Client: The target is an orphan protein from Gammaproteobacteria, possibly just one domain of it: MELYKQEFGQNFDLGFDFKDHPYLIDKSWHNDQCPSFYFKVGEQYYVLWVDYADVEQREEDTPRYVIVEAINEGTSELPEVYAGGGKIVFECEGYTDLKLFLACSQQSHVTH

My starting design is this 64-residue minibinder: QVDLKKLRLLLAFKTKDGIYFFQEDENGEEFVFFAKYGKPPVLVPIEEAEERRRLYEEAKEARR

Backbone model:
Amino acid sequence: MELYKQEFGQNFDLGFDFKDHPYLIDKSWHNDQCPSFYFKVGEQYYVLWVDYADVEQREEDTPRYVIVEAINEGTSELPEVYAGGGKIVFECEGYTDLKLFLACSQQSHVTH
Amino acid sequence: QVDLKKLRLLLAFKTKDGIYFFQEDENGEEFVFFAKYGKPPVLVPIEEAEERRRLYEEAKEARR
């Protein structure tokens, strides 16, 4: 069972299929407000927060998907990624926009 | 031609037409890309990018 389901319940709905985004690494913890996943763009770490679909269950008045800057205080082999105090880089309510953002963020090259 | 190096993503936001990505290189030089579904990102002139960022920041401030 996926970590975010262990930490937030087996029925937690991300709003997307986690398998479609294998570069997202689950770092969810039940003491946080919602599931979280880290990923890299180049050498920089970021954290995706996935809030509840139901606005009444959210602790923050923010969109469902929020991406913030993060710091890896571990190694590349044993990452320890923390998003505390990180600047919001992207936010959106729907998976359509999240999907576009993630796809573009993982591209290695734009030429011309 | 612009060769892309490792860029740090500073900010991205949606418009009705796609997503703007504001990035900087190792020297602090900013590059802005615009992306639509099914198309590779394209470089955006800095004047257009600055106007879009300004509009985004104003809209965000107005919702506070």

Where does it sit?

Consultant: Its first strand pairs with the target's strand at Val89, and its sheet covers Phe90 and a helical face bearing Asp97, Leu100, Phe101 and Cys104. Binder loops meet the target's tail around Val110. All structures and binding effects here are predictions from computer models, not measurements.

Client: Rank tryptophan in place of Leu4, plus threonine in place of Phe21, against the start. Which binds more strongly?

Consultant: The start, by a wide predicted margin. Binder loop residue Leu4 rests on target Val110, and Phe21, in the second strand, covers target Phe101 and Cys104. The candidate has no reliable placement. Added bulk or the lost ring could be responsible.

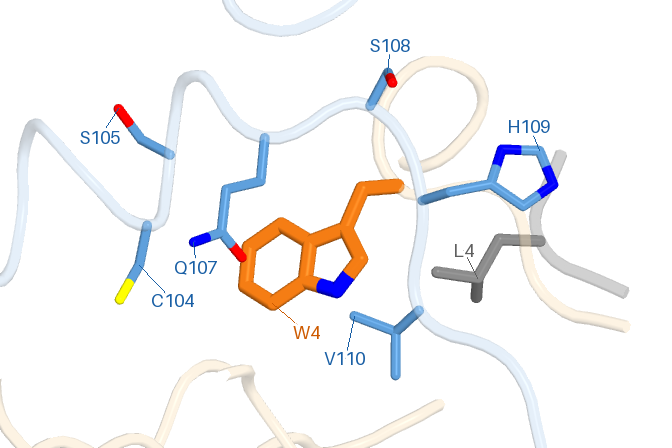
Tryptophan in place of binder Leu4, overlaid on the earlier pose near target Ser108, His109 and Val110, with the old side chain gray, the new orange and target residues blue. In every panel, a dashed line is a polar contact in that particular model; the text goes by what most predictions agree on, which may be fewer bonds.

Client: Assume glutamine in place of Ile19 and phenylalanine in place of Tyr37. Is binding predicted to drop?

Consultant: Yes, steeply, with no dependable pose. Ile19, in the second strand, contacts target Phe90, Leu100 and Phe101, a greasy patch that probably disfavors an amide. Phenylalanine also lacks the hydroxyl of loop residue Tyr37, which hydrogen-bonds to the target backbone at Thr96 and Asp97.

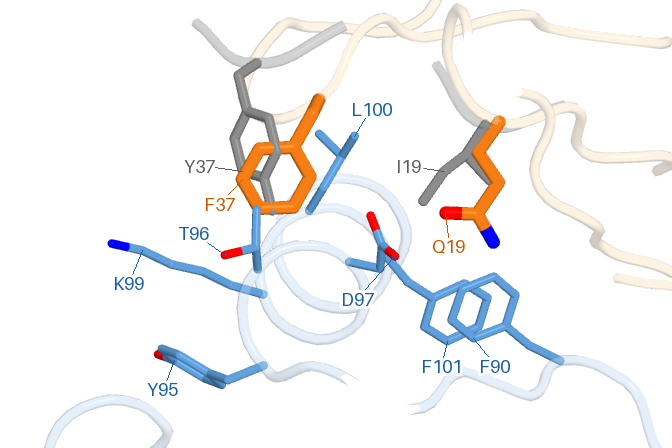
Glutamine and phenylalanine in place of binder Ile19 and Tyr37, overlaid on the earlier pose by target Phe90, Thr96 and Leu100.

Client: What happens with glutamate in place of Ile19 and glutamine in place of Phe21?

Consultant: Predicted binding gets much weaker, and the pose is uncertain. Both original residues touch target Phe101. Burying polar replacements there would likely cost them their water without offering partners.

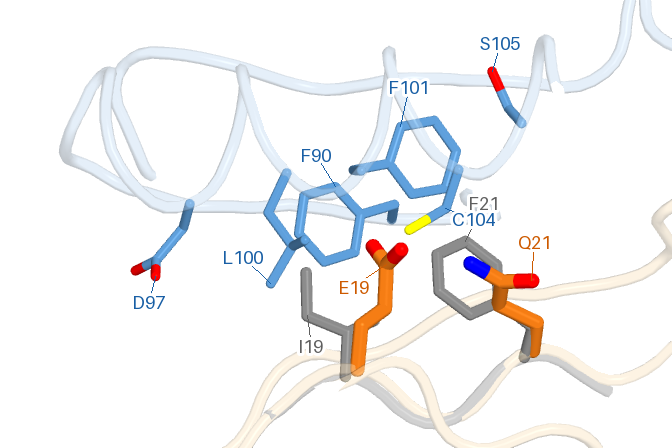
Glutamate and glutamine in place of binder Ile19 and Phe21, overlaid on the earlier pose around target Phe101.

Client: How do phenylalanine in place of Leu9 and arginine in place of Tyr56 rank?

Consultant: Far below the start in the predictions, without a trustworthy pose. First-strand Leu9 nestles among target Tyr46, Val89 and Phe101, where a ring may not fit. Helical Tyr56 only grazes target Glu91, so I suspect position 9.

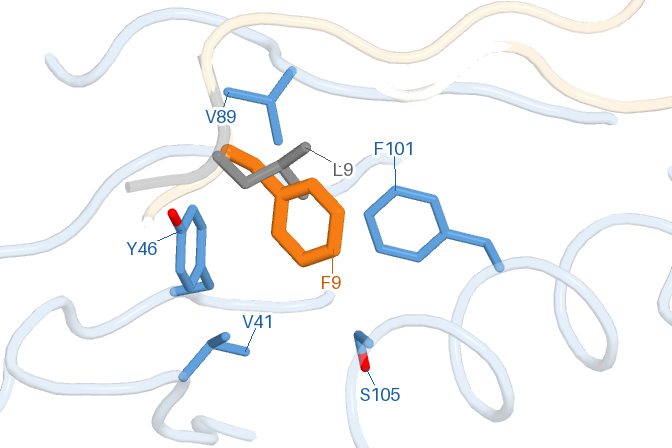
Phenylalanine in place of binder Leu9, with target Tyr46, Val89 and Phe101.

Client: Assume arginine in place of Ile19 and methionine in place of Pro41. Does binding drop?

Consultant: It is predicted to fall sharply, with no settled placement. Positive charge seems no more welcome on the hydrophobic patch than negative, though replacing loop residue Pro41 also alters a contact with target Gln107 and Val110.

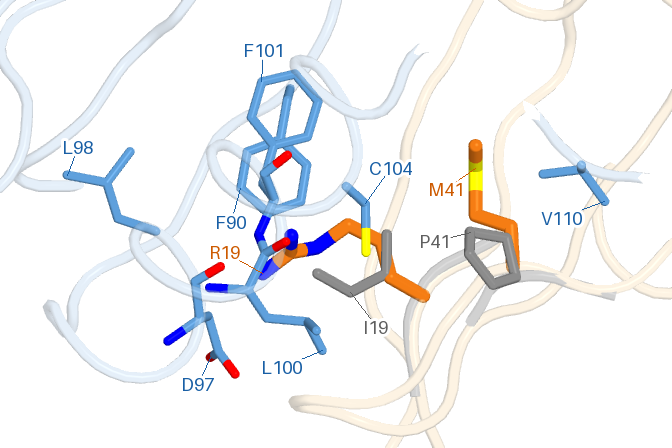
Arginine and methionine in place of binder Ile19 and Pro41, overlaid on the earlier pose by target Phe101 and Val110.

Client: What if we go with aspartate in place of Gln1 and serine in place of Lys14?

Consultant: Predicted binding improves, making this the best design so far. First-strand position 14 trades a salt bridge with target Asp97 for a hydrogen bond, and binder Ile19 now reaches Asp97 too. Asp1 brushes the target's tail, where Gln1 has no steady contact. Binder Arg53 sheds a repulsion with target Lys87, though Leu9 loses a backbone hydrogen bond. Closer packing may help, but neither substitution earns credit alone.

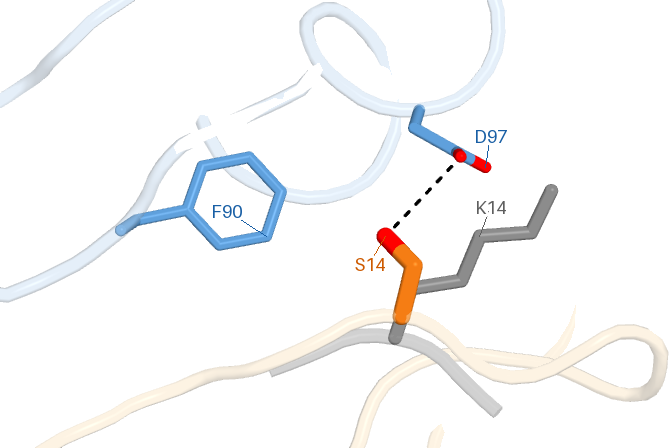
Serine in place of binder Lys14, with target Phe90 and Asp97.

Client: Rank methionine in place of Leu9, with glycine in place of Ala12, against that design.

Consultant: The best design so far is predicted to bind more strongly. Met9 gains target Tyr46 and Ser105 but leaves Val89. Gly12, in the same strand, keeps its backbone bond to Val89 but loses alanine's contact with target Phe90 and Phe101, probably leaving a gap.

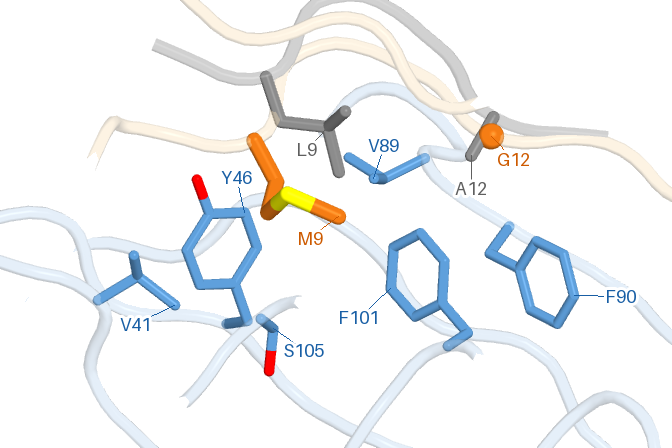
Methionine and glycine in place of binder Leu9 and Ala12, with target Val89, Phe90 and Phe101.

Client: Assume methionine in place of Phe33 and arginine in place of Leu43. Should binding fall?

Consultant: Yes, a drop is predicted. Third-strand position 33 shifts from target Val110 to Thr111, while the previously unengaged loop position 43 merely skims His112. Binder Val2 and Pro41 also lose Val110, suggesting a looser hold on the tail.

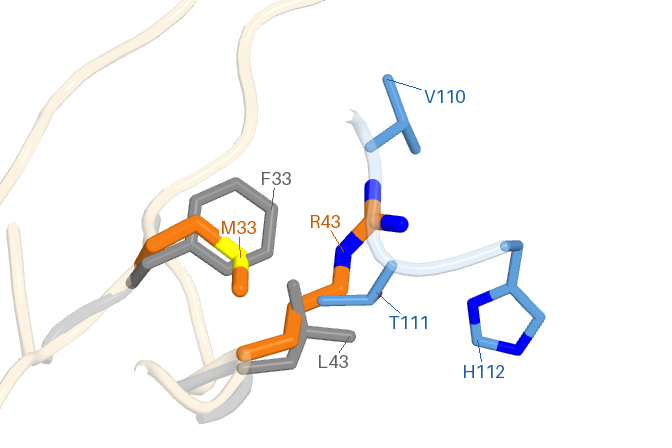
Methionine and arginine in place of binder Phe33 and Leu43, with target Val110, Thr111 and His112.

Client: What happens with phenylalanine in place of Ala35 and glutamine in place of Pro41?

Consultant: Modelled binding weakens greatly. Third-strand Ala35 hardly reaches target Leu100 and Cys104, whereas phenylalanine presses against both. Gln41 gives up proline's contact with target Val110. The ring may crowd the helix, or the loop may need a nonpolar residue.

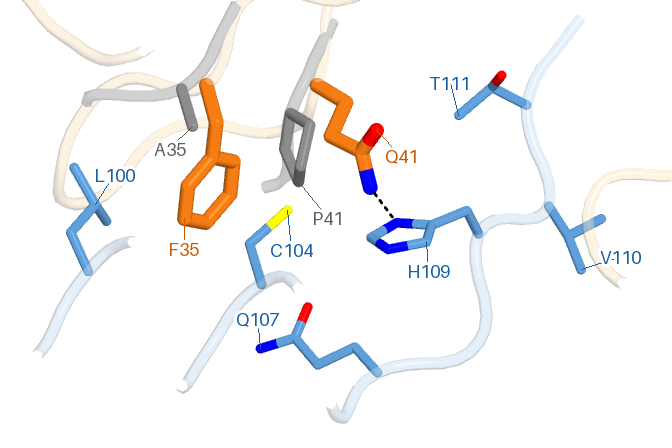
Phenylalanine and glutamine in place of binder Ala35 and Pro41, with target Leu100, Cys104 and Val110.

Client: Where do leucine in place of Phe21 and isoleucine in place of Tyr37 rank?

Consultant: Below the best design so far, as computed. Leu21 keeps target Phe101 but loses Cys104, so hydrophobicity without the ring's reach may be insufficient. Position 37 touches the target's helix only lightly either way, and binder Phe33 and Pro41 both lose Val110.

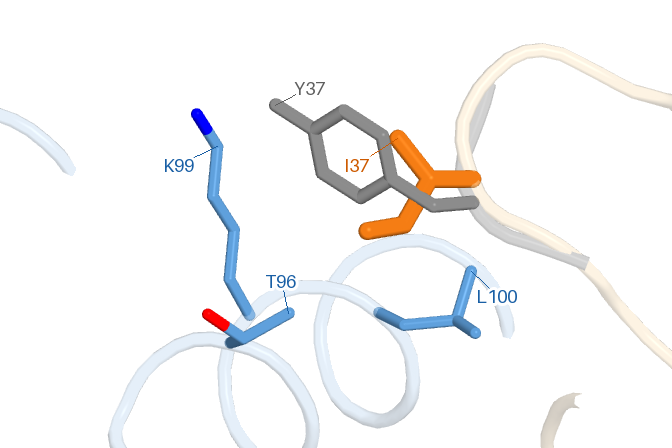
Isoleucine in place of binder Tyr37, with target Thr96, Lys99 and Leu100.

Client: Assume glutamate in place of Lys5 and leucine in place of Ile19. Is a drop expected?

Consultant: Yes, binding is expected to weaken. Leu19 retains the hydrophobic patch but loses target Asp97, hinting that isoleucine's shape matters. Loop position 5 has only glancing contacts before and after, though its charge reversal could contribute.

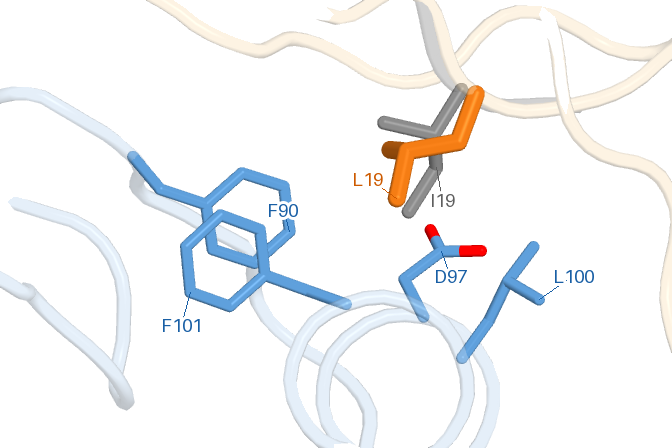
Leucine in place of binder Ile19, with target Phe90, Asp97, Leu100 and Phe101.

Client: What about threonine in place of Asp3 and tryptophan in place of Leu9?

Consultant: Predicted binding is far weaker, with no convincing pose. Loop residue Asp3 only skirts target Ser108 and His109. The likelier trouble is another large ring in Leu9's space beside target Val89 and Phe101.

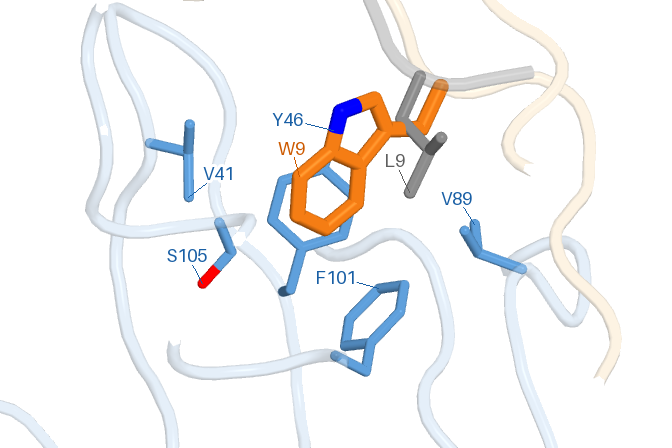
Tryptophan in place of binder Leu9, with target Tyr46, Val89 and Phe101.

Client: Rank phenylalanine in place of Leu11, plus arginine in place of Glu24.

Consultant: The candidate is predicted to be stronger and becomes the best design so far. First-strand position 11 still just grazes target Ile88 and Val89, and second-strand position 24 makes no steady contact. Any benefit may be indirect: binder Arg8 gains a hydrogen bond to target Gln44, and Ser14 settles against Phe90.

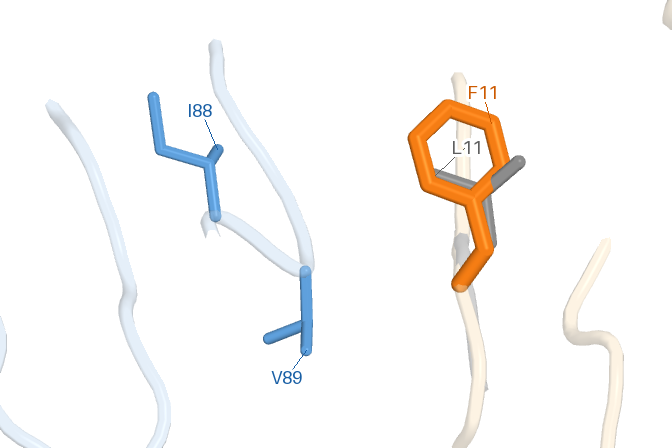
Phenylalanine in place of binder Leu11, with target Ile88 and Val89.

Client: Assume threonine in place of Asp1 and methionine in place of Ala12. Does binding drop?

Consultant: Yes, the predicted loss is large and the placement unreliable. Asp1 only brushes the tail, but Ala12 faces target Phe90 and Phe101 right where the backbones pair. A long side chain could pry them apart.

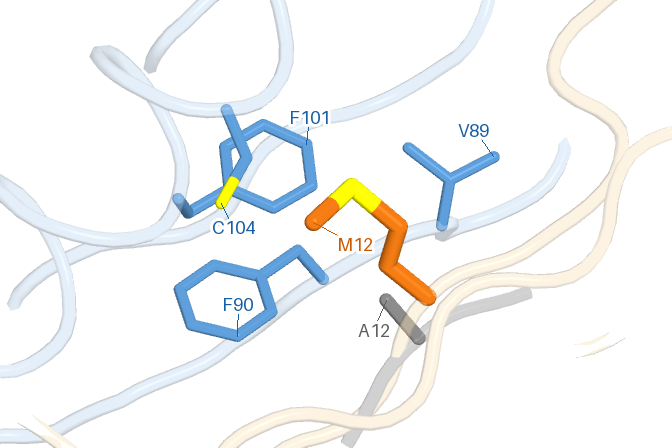
Methionine in place of binder Ala12, with target Val89, Phe90 and Phe101.

Client: What happens with methionine in place of Asp1 and leucine in place of Pro41?

Consultant: Predicted binding is roughly unchanged, so neither is kept. Met1 now rests on target His109, and Leu41 preserves contact with Cys104 and Val110 while losing Gln107. Binder Leu4 loses a backbone bond to target Ser108, so gains and losses may cancel.

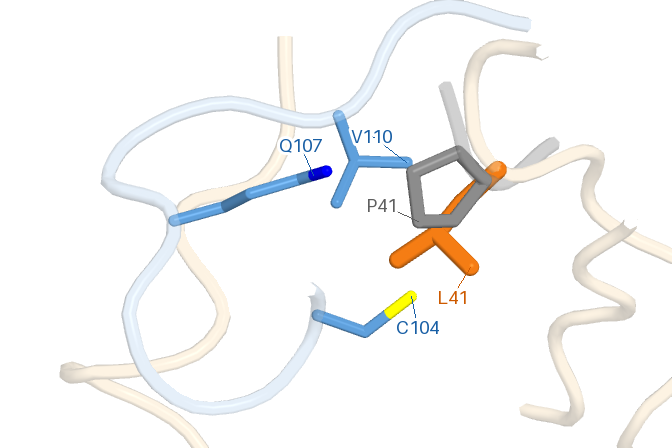
Leucine in place of binder Pro41, with target Cys104, Gln107 and Val110.

Client: How do serine in place of Asp3 and tyrosine in place of Phe21 compare?

Consultant: The best design so far is predicted to be much stronger. Tyr21 keeps target Phe101 and Cys104 and adds hydrogen bonding to the helix backbone, while position 3 remains peripheral. But binder Val2 and Leu4 lose their backbone bonds to the tail. Accommodating the hydroxyl may shift the binder.

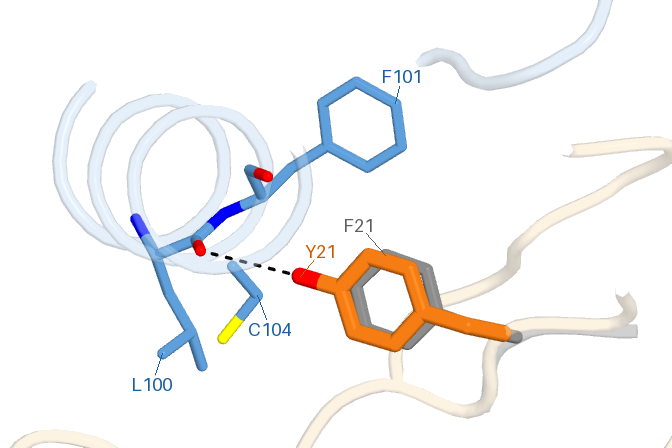
Tyrosine in place of binder Phe21, with target Leu100, Phe101 and Cys104.

Client: Assume methionine in place of Leu4 and phenylalanine in place of Leu43. Is binding predicted to drop?

Consultant: No, it is predicted to stay level, and we keep the existing design. Met4 retains target Ser108 and Val110 and adds His109, while Phe43 moves from grazing Val110 and Thr111 to lying against His112. These tail contacts are perhaps too exposed to add much.

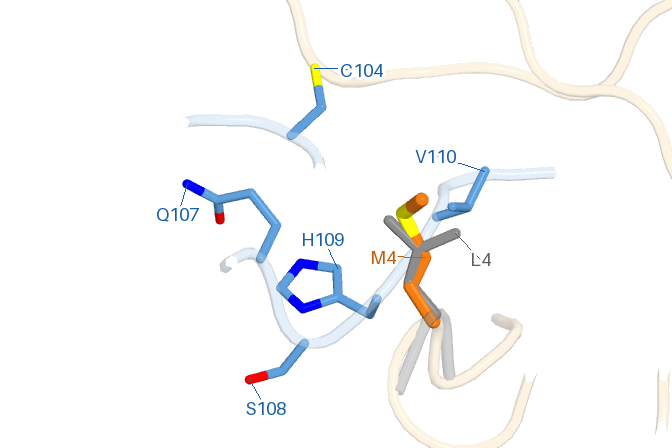
Methionine in place of binder Leu4, with target Ser108, His109 and Val110.

Client: What if we go with tryptophan in place of Phe13 and aspartate in place of Glu48?

Consultant: Modelled binding improves, and this becomes the best design so far. First-strand position 13 loses its faint touch on target Phe90, and loop position 48 stays out of contact, so their contacts don't explain it. Elsewhere, binder Leu4 gains packing against target Gln107 and Ser108, and Ala35 against Leu100, although Lys60 loses a salt bridge to Glu91.

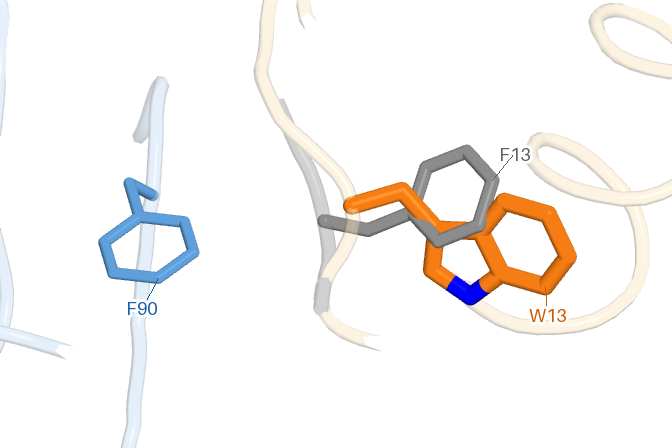
Tryptophan in place of binder Phe13, with target Phe90.

Client: Rank glutamate in place of Asp3, with leucine in place of Ala12.

Consultant: It is predicted to be far weaker, with no credible pose. Asp3 lies against target His109, and glutamate keeps its charge. I suspect leucine, like methionine, overfills Ala12's space against target Phe90 and Phe101.

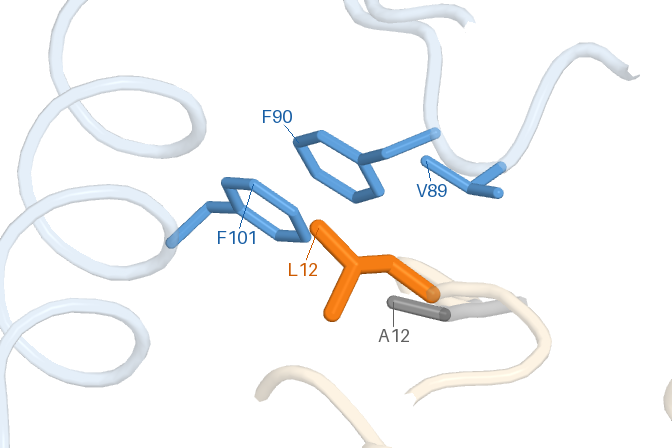
Leucine in place of binder Ala12, overlaid on the earlier pose by target Val89, Phe90 and Phe101.

Client: Which design is best overall?

Consultant: The one carrying Asp1, Phe11, Trp13, Ser14, Arg24 and Asp48. It has a confidently modelled interface and is predicted to bind far better than the start: DVDLKKLRLLFAWSTKDGIYFFQRDENGEEFVFFAKYGKPPVLVPIEDAEERRRLYEEAKEARR

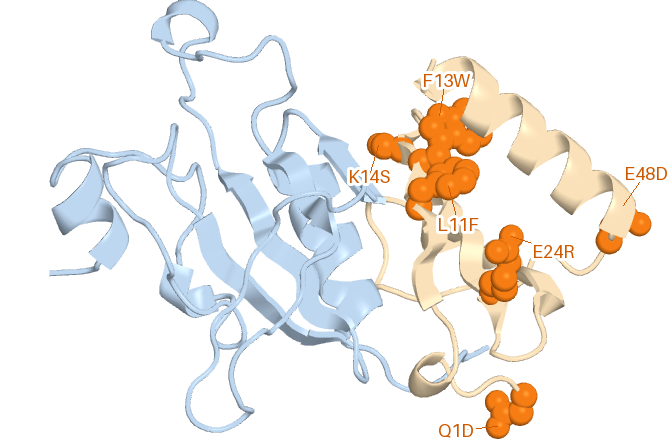
The final complex, with the target pale blue, the binder pale orange and side chains that differ from the start as orange spheres.

Client: So what does this target want from a binder?

Consultant: With the caveat that every substitution comes paired with another, the predictions favor a closely fitted hydrophobic core over target Val89, Phe90, Leu100, Phe101 and Cys104. On the binder, that means leucine at 9, a small alanine at 12, isoleucine at 19 and phenylalanine at 21.

Around that core, the favored design has Ser14 and Tyr37 hydrogen-bonding to target Asp97, and Arg8 pairing with Glu69. Backbone bonds from binder Ala12 to Val89, Val2 to Val110 and Leu4 to Ser108 secure the strand and tail, with Phe33 against Val110. Moderate nonpolar replacements appear tolerated at binder positions 4 and 41.

The predictions argue against polar or charged groups at 19 and 21, rings at 9 and probably 35, and either removing or enlarging the methyl group at 12.